# Maturing a minibinder in silico against a response regulator

The target is a response regulator from Phenylobacterium.

Target sequence: MGRVLVVEDDHAICAFITDVLEEAGLETVCVQTDRAAYAVLATSPTFRALVLDINLGSGTTGYDVGRFARQAIPDLPVIYMSGETSESSFEAFGVSDSEFLAKPFTRDELLSALRKHEARTLTQTEGP

Starting design, a 64-residue minibinder: QQEEEEEERKRIIIAAIYLLKREVKDELRELAIKKGLDEETIERIIKKIDEQFDALYNIIRQIQ

Backbone model:
Amino acid sequence: MGRVLVVEDDHAICAFITDVLEEAGLETVCVQTDRAAYAVLATSPTFRALVLDINLGSGTTGYDVGRFARQAIPDLPVIYMSGETSESSFEAFGVSDSEFLAKPFTRDELLSALRKHEARTLTQTEGP
Amino acid sequence: QQEEEEEERKRIIIAAIYLLKREVKDELRELAIKKGLDEETIERIIKKIDEQFDALYNIIRQIQ
Repeated sequence: MGRVLVVEDDHAICAFITDVLEEAGLETVCVQTDRAAYAVLATSPTFRALVLDINLGSGTTGYDVGRFARQAIPDLPVIYMSGETSESSFEAFGVSDSEFLAKPFTRDELLSALRKHEARTLTQTEGP
Repeated sequence: QQEEEEEERKRIIIAAIYLLKREVKDELRELAIKKGLDEETIERIIKKIDEQFDALYNIIRQIQ
């Protein structure tokens, strides 16, 4: 039943991500603000993955959404998107075991990031 | 049932505190830039703020 939560303030990018994920059989919910993301995560913590623009608003706002999401849904796969690539920022503020996806990205790059994270999660749950 | 409602209330409270933290960080960053602090110093201060709020979130999660 898990849906993918997408947090992206650019409606065109949100539509692109939604189209890619739905063609892959993944139901999506897209919100445009950190406030909306906090609300849905707090009241309906049932998402299977989070795809998140780290340039949401200013400062570290996007990273904060990812941190809250992991508190609400332990082990949630998190993919951070950024138009300005900075591995040091991602390494400093990104949640553990998350993925980074530089804009612009292709359909295959998005799906690959989701599959890579899901493979890691399955390995952890299939332990001895 | 009652535990699920309590967990939701904790998540809502923590979410509200995250929104407050965003406002604090935005105002502090703007002031720090005006005072001429370099980006490295600003990021260090922001990280310490995150650490204090994380401790608060942990306390809230433990409340019965």

Nothing here is measured in a lab: the structures are modelled, and each effect is called from how a structure prediction model rates the interface.

## Helix 1 against F68 and T43

The first variant carries three mutations, I14A, Y18F and R61W. In the starting design, which is the first working design, the binder's I14 packs against the target's F68. Its Y18 packs on the target's Y38, D64, R67, F68 and Q71 and hydrogen-bonds to Q71, while R61, on helix 2, just grazes Q71. Here is the predicted call for the trio: binding is down, and the working design stays as it is. A14 still reaches F68, and W61 touches Q71 no more than R61 did. F18 keeps its other packing but loses Q71. Phenylalanine has no hydroxyl, so the missing hydrogen bond is a likely cost, though the three mutations are not separated.

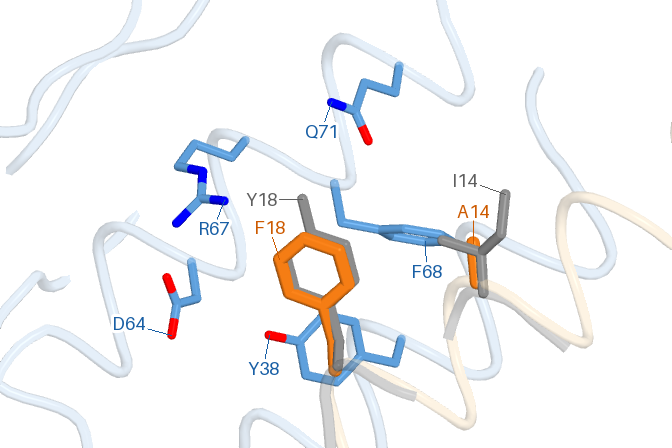
Y18F and I14A beside the target's Y38, D64, R67, F68 and Q71, with old side chains in gray, new ones in orange and target residues in blue. Here and below, any dashes link polar atoms that lie close in one sampled model; the description keeps to bonds found in a majority of the models.

The next variant pairs E8D with D54A. E8, near the start of helix 1, packs on the target's T43; D54, on helix 2, forms a salt bridge with the target's R67. Following E8D and D54A, the target is predicted to be bound worse than by the working design, which is kept. Neither new residue holds a steady contact with the target. Alanine has no charge to offer R67, which probably hurts, but E8D may contribute too.

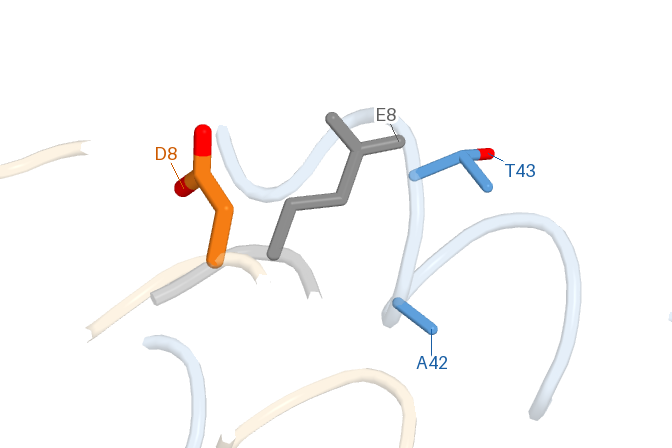
E8D near the target's A42 and T43.

## Helix 2 and the charged centre

I46R is a single mutation. I46 sits on helix 2, where it makes only slight contact with the target's T60. Modelling suggests that, upon I46R, the binder loses much of its affinity for the target, so the working design does not change. The model no longer settles on a reliable placement, so no new contacts can be read. A likely reason is that a long, charged arginine replaces a greasy side chain at a spot that suits the latter.

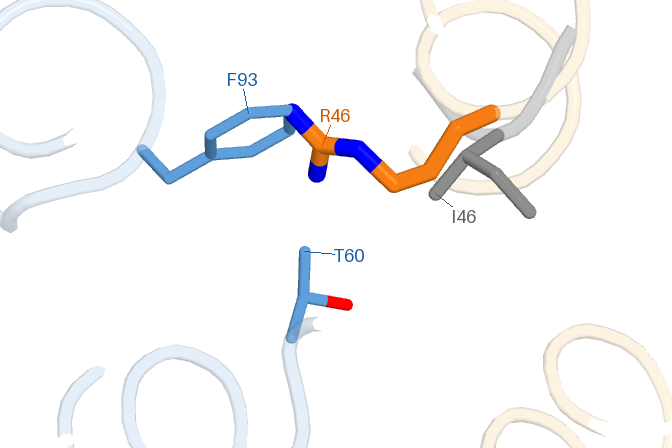
I46R laid onto the earlier design's pose, near the target's T60 and F93.

Another variant combines E8Y, R11Q and D54H. E8 packs on T43 and D54 pairs with R67, as before. R11, on helix 1, hydrogen-bonds to the backbone of the target's A42 and packs on A42, P45 and A72. The binder bearing all three is predicted to stick to the target far worse than the working design, which remains in place. Its docking is too uncertain to interpret in detail. Glutamine is shorter than arginine and uncharged, and histidine is a poor stand-in for an acid facing R67; either could contribute, and the variant cannot say which does.

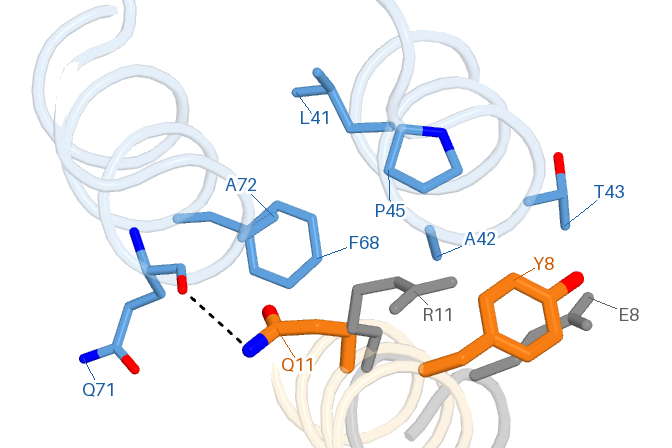
R11Q and E8Y near the target's L41, A42, T43, P45, F68, Q71 and A72.

E8M, D26E and Y57R come next. E8 packs on T43, D26 hydrogen-bonds to the target's S58, and Y57, on helix 2, lightly brushes Q71. For this trio, predicted binding holds steady against the working design, which is not replaced. M8 still packs on T43, E26 makes only faint contact with S58, G59 and T60, and R57 places a positive charge close to the target's R67. The contact at T43 evidently does not need an acid, since methionine's nonpolar chain also supplies it.

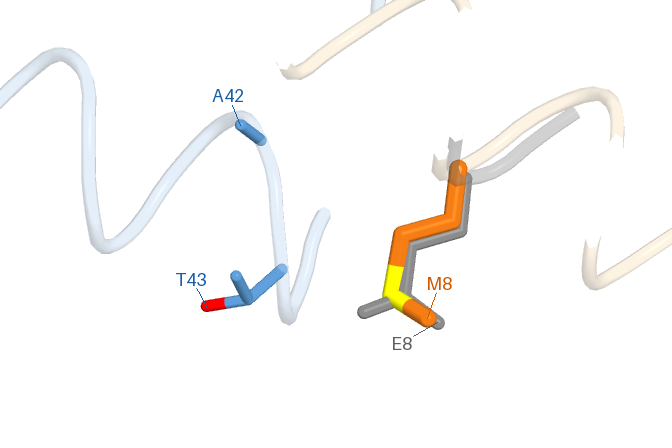
E8M near the target's A42 and T43.

Y18L, R22K and D54E are then made together. Y18 has its broad packing and its hydrogen bond to Q71, R22 forms a salt bridge with the target's D34, and D54 forms one with R67. Computationally, the binder carrying these mutations binds very unfavorably compared with the working design, which stands. The modelled pose is not dependable. R22K and D54E both preserve charge, whereas Y18L removes an aromatic ring and a hydroxyl, so Y18L is a reasonable suspect, but not a proven one.

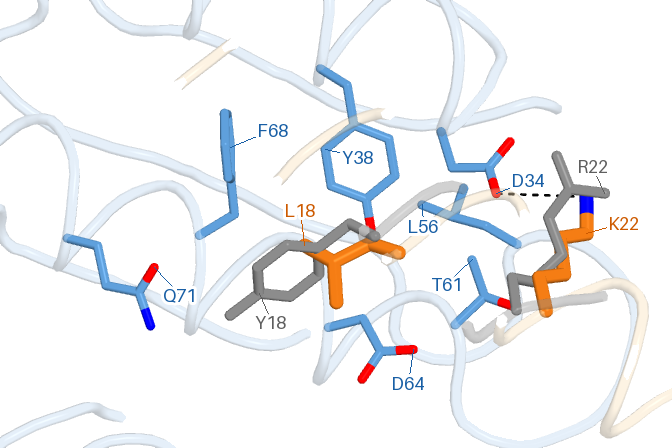
Y18L and R22K near the target's D34, Y38, L56, T61, D64, F68 and Q71.

## R11 and the start of the binder

Here R11F is joined by I14V. R11 holds the backbone of A42 and packs on its neighbors; I14 packs on F68. Here is the predicted call for the pair: binding is sharply down, and the working design is retained. The model gives no trustworthy arrangement of the new side chains. Valine is still nonpolar, while phenylalanine cannot replace arginine's hydrogen bond to A42, a plausible but unisolated cause.

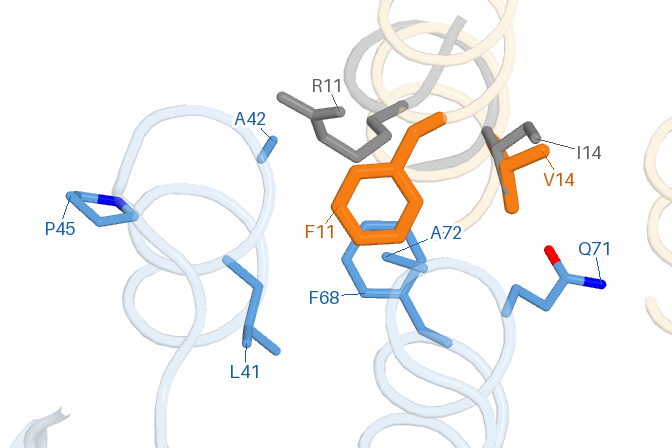
R11F and I14V near the target's L41, A42, P45, F68, Q71 and A72.

Q2T lies in the loop before helix 1, where Q2 has no steady contact with the target. Following Q2T, the target is predicted to be bound better than by the previous working design, so Q2T is carried forward. T2 does not touch the target either. Elsewhere, K47 on helix 2 now packs on the target's F93, while I12 on helix 1 no longer packs on T43. These contacts do not explain how a residue so far from the target has its effect.

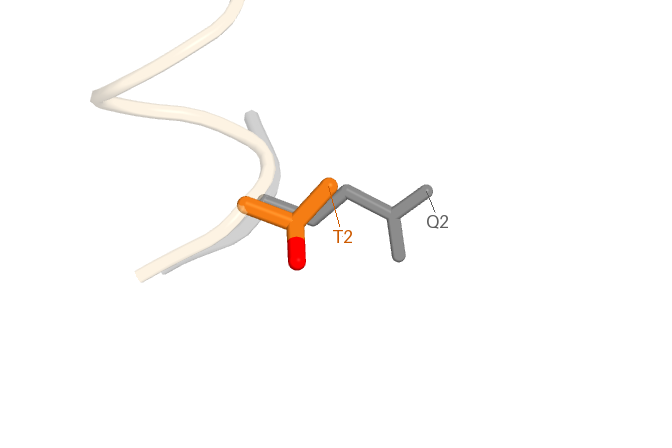
Q2T in the binder's loop, with no target residue close enough to be drawn.

The working design, now with T2, next receives R11W, D26I and D54Y. R11 contacts A42 and its neighbors, D26 hydrogen-bonds to S58, and D54 forms its salt bridge with R67. Modelling suggests that, upon these mutations, the binder loses a great deal of affinity for the target, and the working design carries on unchanged. Again there is no reliable pose to examine. Each mutation replaces a charged side chain with an uncharged, bulky one, so lost polar contacts are a fair guess as a group.

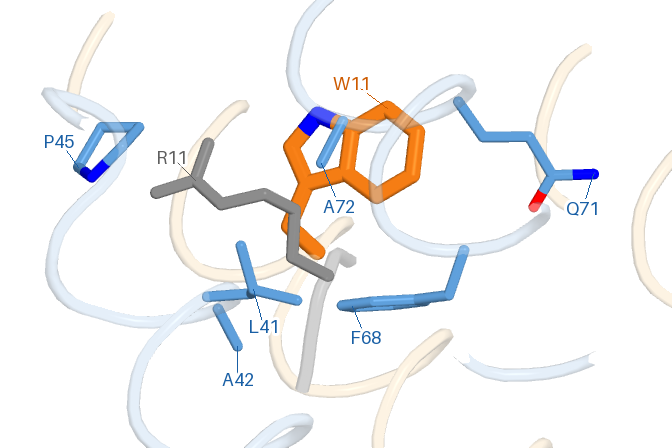
R11W near the target's L41, A42, P45, F68, Q71 and A72.

## A15, I12 and the facing side of helix 2

A15I, K47A and R61K form the next variant. A15 packs on the target's Y38 and F68. K47 hydrogen-bonds to the backbone of the target's A92 and packs on F93, and R61 has a marginal contact with Q71. The binder bearing the three is predicted to stick to the target far worse than the working design, which is kept. I15 still meets Y38 and F68, but the whole pose shifts, and contacts from E8 and R11 are lost. A47 hardly reaches F93, and K61 loses Q71. The added bulk at position 15 may push the helix out of place, though K47A could also matter.

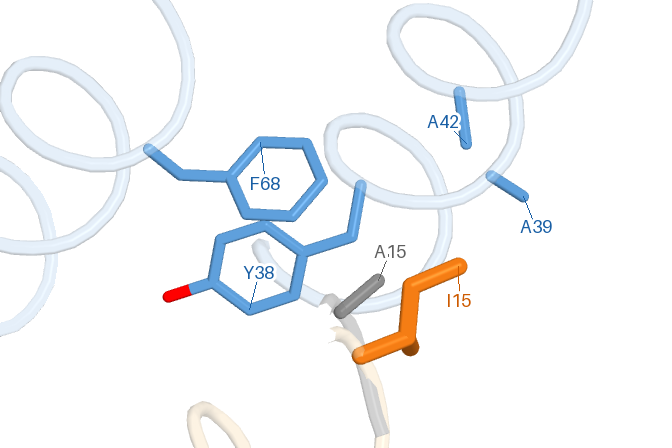
A15I near the target's Y38, A39, A42 and F68.

I12F and I14A are tried together. I12 only skims the target's A42 and T43; I14 packs on F68. For this pair, predicted binding improves over the working design, and both mutations are carried forward. F12 packs on A42 and T43, and A14 still packs on F68. On helix 2, D54 and Y57 gain hydrogen bonds to Q71, while E8 loses T43 and R11 loses A72. It seems that contact with F68 does not require isoleucine's bulk, but the gain cannot be assigned to either mutation.

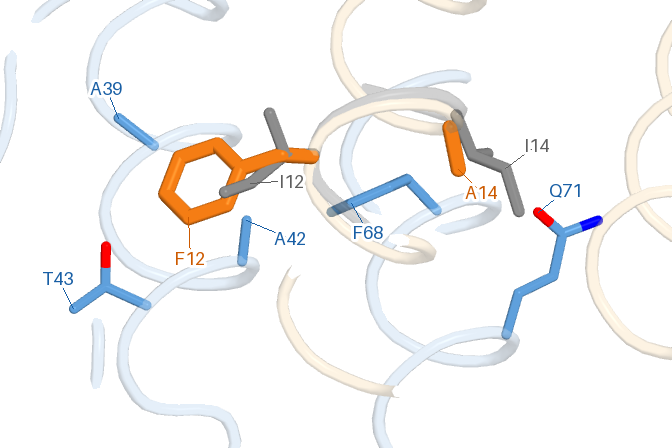
I12F and I14A near the target's A39, A42, T43, F68 and Q71.

F12I restores the original isoleucine, alongside D50N and Y57I. F12 packs on A42 and T43. D50, on helix 2, packs on R67 but lies close to the target's D64, which has the same charge. Y57 packs on Q71 and hydrogen-bonds to its backbone. Computationally, the binder carrying these three binds favorably compared with the previous working design, and it takes over that role. I12 and I57 touch the target only lightly, so contacts are given up at both positions. N50 keeps its packing on R67 without the negative charge, so relief from repulsion by D64 is the likeliest gain, though it is not isolated.

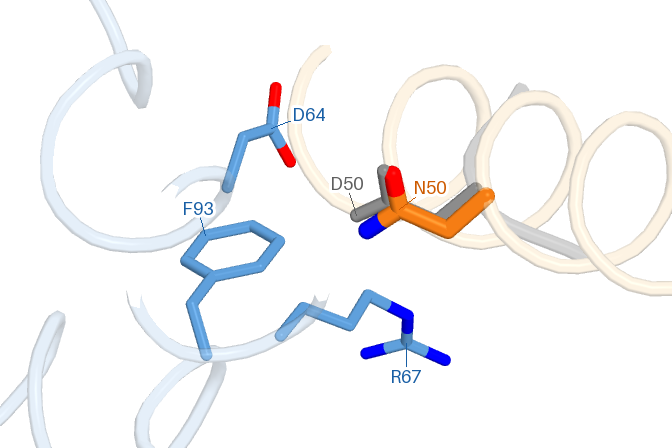
D50N near the target's D64, R67 and F93.

## L19, D54 and K21

L19V, K47D and R61L follow. L19 packs on the target's R35 and Y38, K47 packs on A92 and F93, and R61 barely meets Q71. Here is the predicted call: binding is down, and the working design holds its place. V19 keeps both contacts and L61 now packs on Q71, but D47 reaches nothing steadily, and Y18 loses its packing on R67 and Q71. Aspartate is much shorter than lysine and opposite in charge, so K47D is a plausible cause among the three.

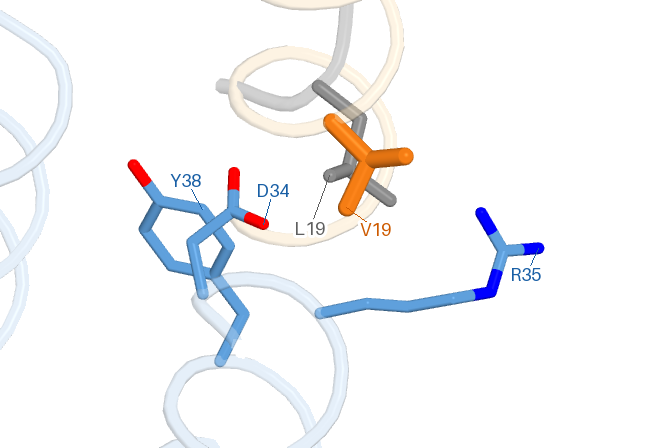
L19V near the target's D34, R35 and Y38.

D54Y now appears alone. D54 forms a salt bridge with R67 and hydrogen-bonds to Q71. Following D54Y, the target is predicted to be bound far worse than by the working design, which is left as it was. Y54 packs on R67 and hydrogen-bonds to D64, yet K25 loses its own salt bridge with D64. Tyrosine carries no negative charge to pair with R67, and its new contacts apparently do not compensate.

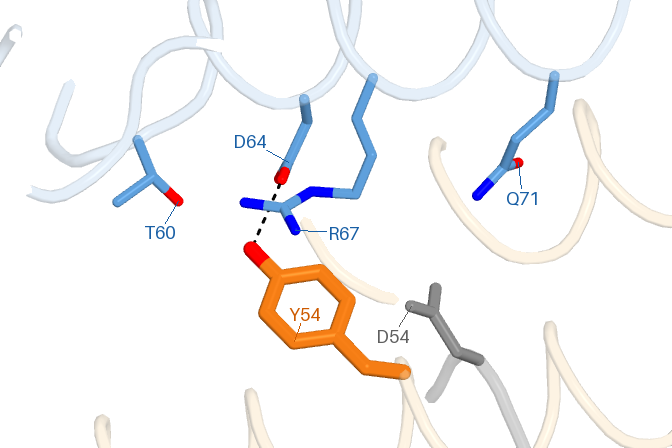
D54Y near the target's T60, D64, R67 and Q71.

L19I is also a single mutation, at a residue that packs on R35 and Y38. Modelling suggests that, upon L19I, the binder loses much of its affinity for the target, and the working design persists. I19 keeps both contacts, so its own surroundings do not explain the result. Farther away, Y18 loses R67, and E43 and I46 lose F93. The two side chains are equally greasy but differ in shape, which may be what disturbs the fit.

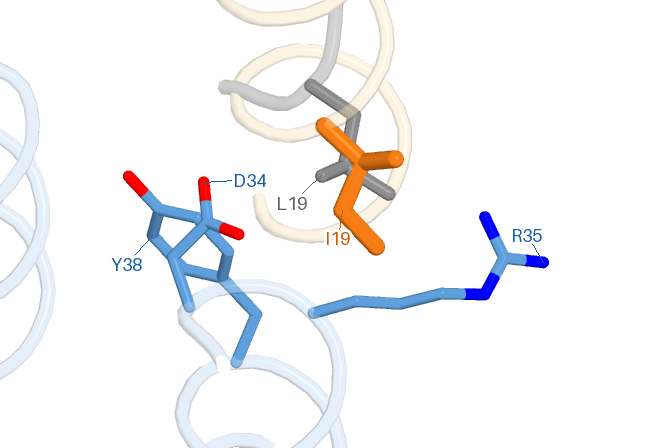
L19I near the target's D34, R35 and Y38.

E8D, I12A and K21R are made together. E8 packs on T43, I12 lightly touches A42, and K21 forms a salt bridge with D64 while sitting near the like-charged R67. The binder bearing all three is predicted to stick to the target far worse than the working design, which is again retained. No dependable pose emerges. Charge is preserved at positions 8 and 21, so charge alone does not account for the drop, and the contacts do not reveal which mutation matters.

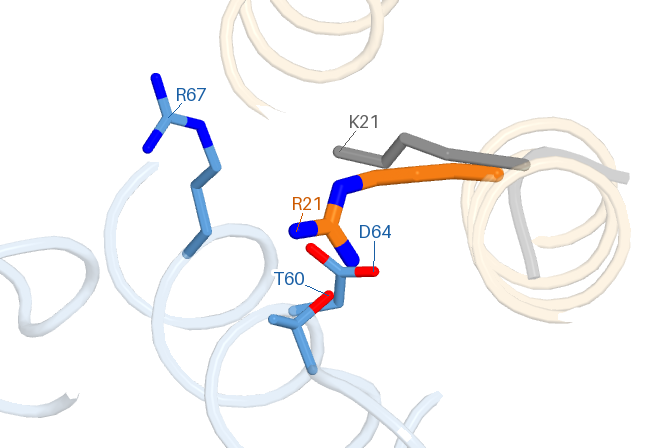
K21R laid onto the earlier design's pose, near the target's T60, D64 and R67.

The overall best is therefore the variant that introduced D50N and Y57I. Relative to the start it carries Q2T, I14A, D50N and Y57I, and its predicted binding is far better.

Final design: QTEEEEEERKRIIAAAIYLLKREVKDELRELAIKKGLDEETIERIIKKINEQFDALINIIRQIQ

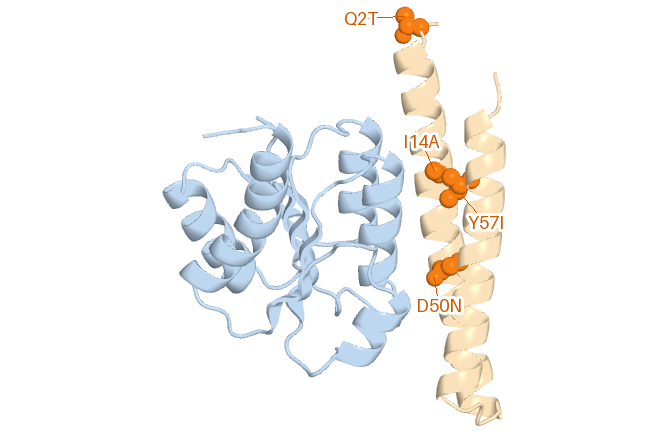
The whole final complex, with the target in pale blue, the binder in pale orange and the side chains that differ from the start as orange spheres.

## What this target wants from a binder

The predictions favor a helix 1 that sets nonpolar and aromatic contacts among well-placed charges. Y18 sits at the centre: both phenylalanine and leucine there belong to losing variants, which supports keeping the ring and the hydroxyl. L19 is best left as leucine, since isoleucine alone is costly. Position 15 appears to favor a small residue, and alanine suffices at 14 to meet F68.

Charge should answer charge. K21 and K25 face the target's D64, R22 faces D34, and D54 faces R67. Tyrosine at 54 fails on its own, and alanine, histidine and glutamate all appear in losing combinations. Near D64, an added negative charge is best avoided, as D50N suggests.

R11 looks worth keeping for its hold on A42: glutamine, phenylalanine and tryptophan all accompany large predicted losses, though never alone. On helix 2, I46 should stay nonpolar beside F93, and a long lysine at 47 seems preferable to alanine or aspartate, again judged only from combinations. Position 8 looks more forgiving, since methionine features in a neutral variant. Q2T is a reminder that some predicted gains have no visible cause at the interface.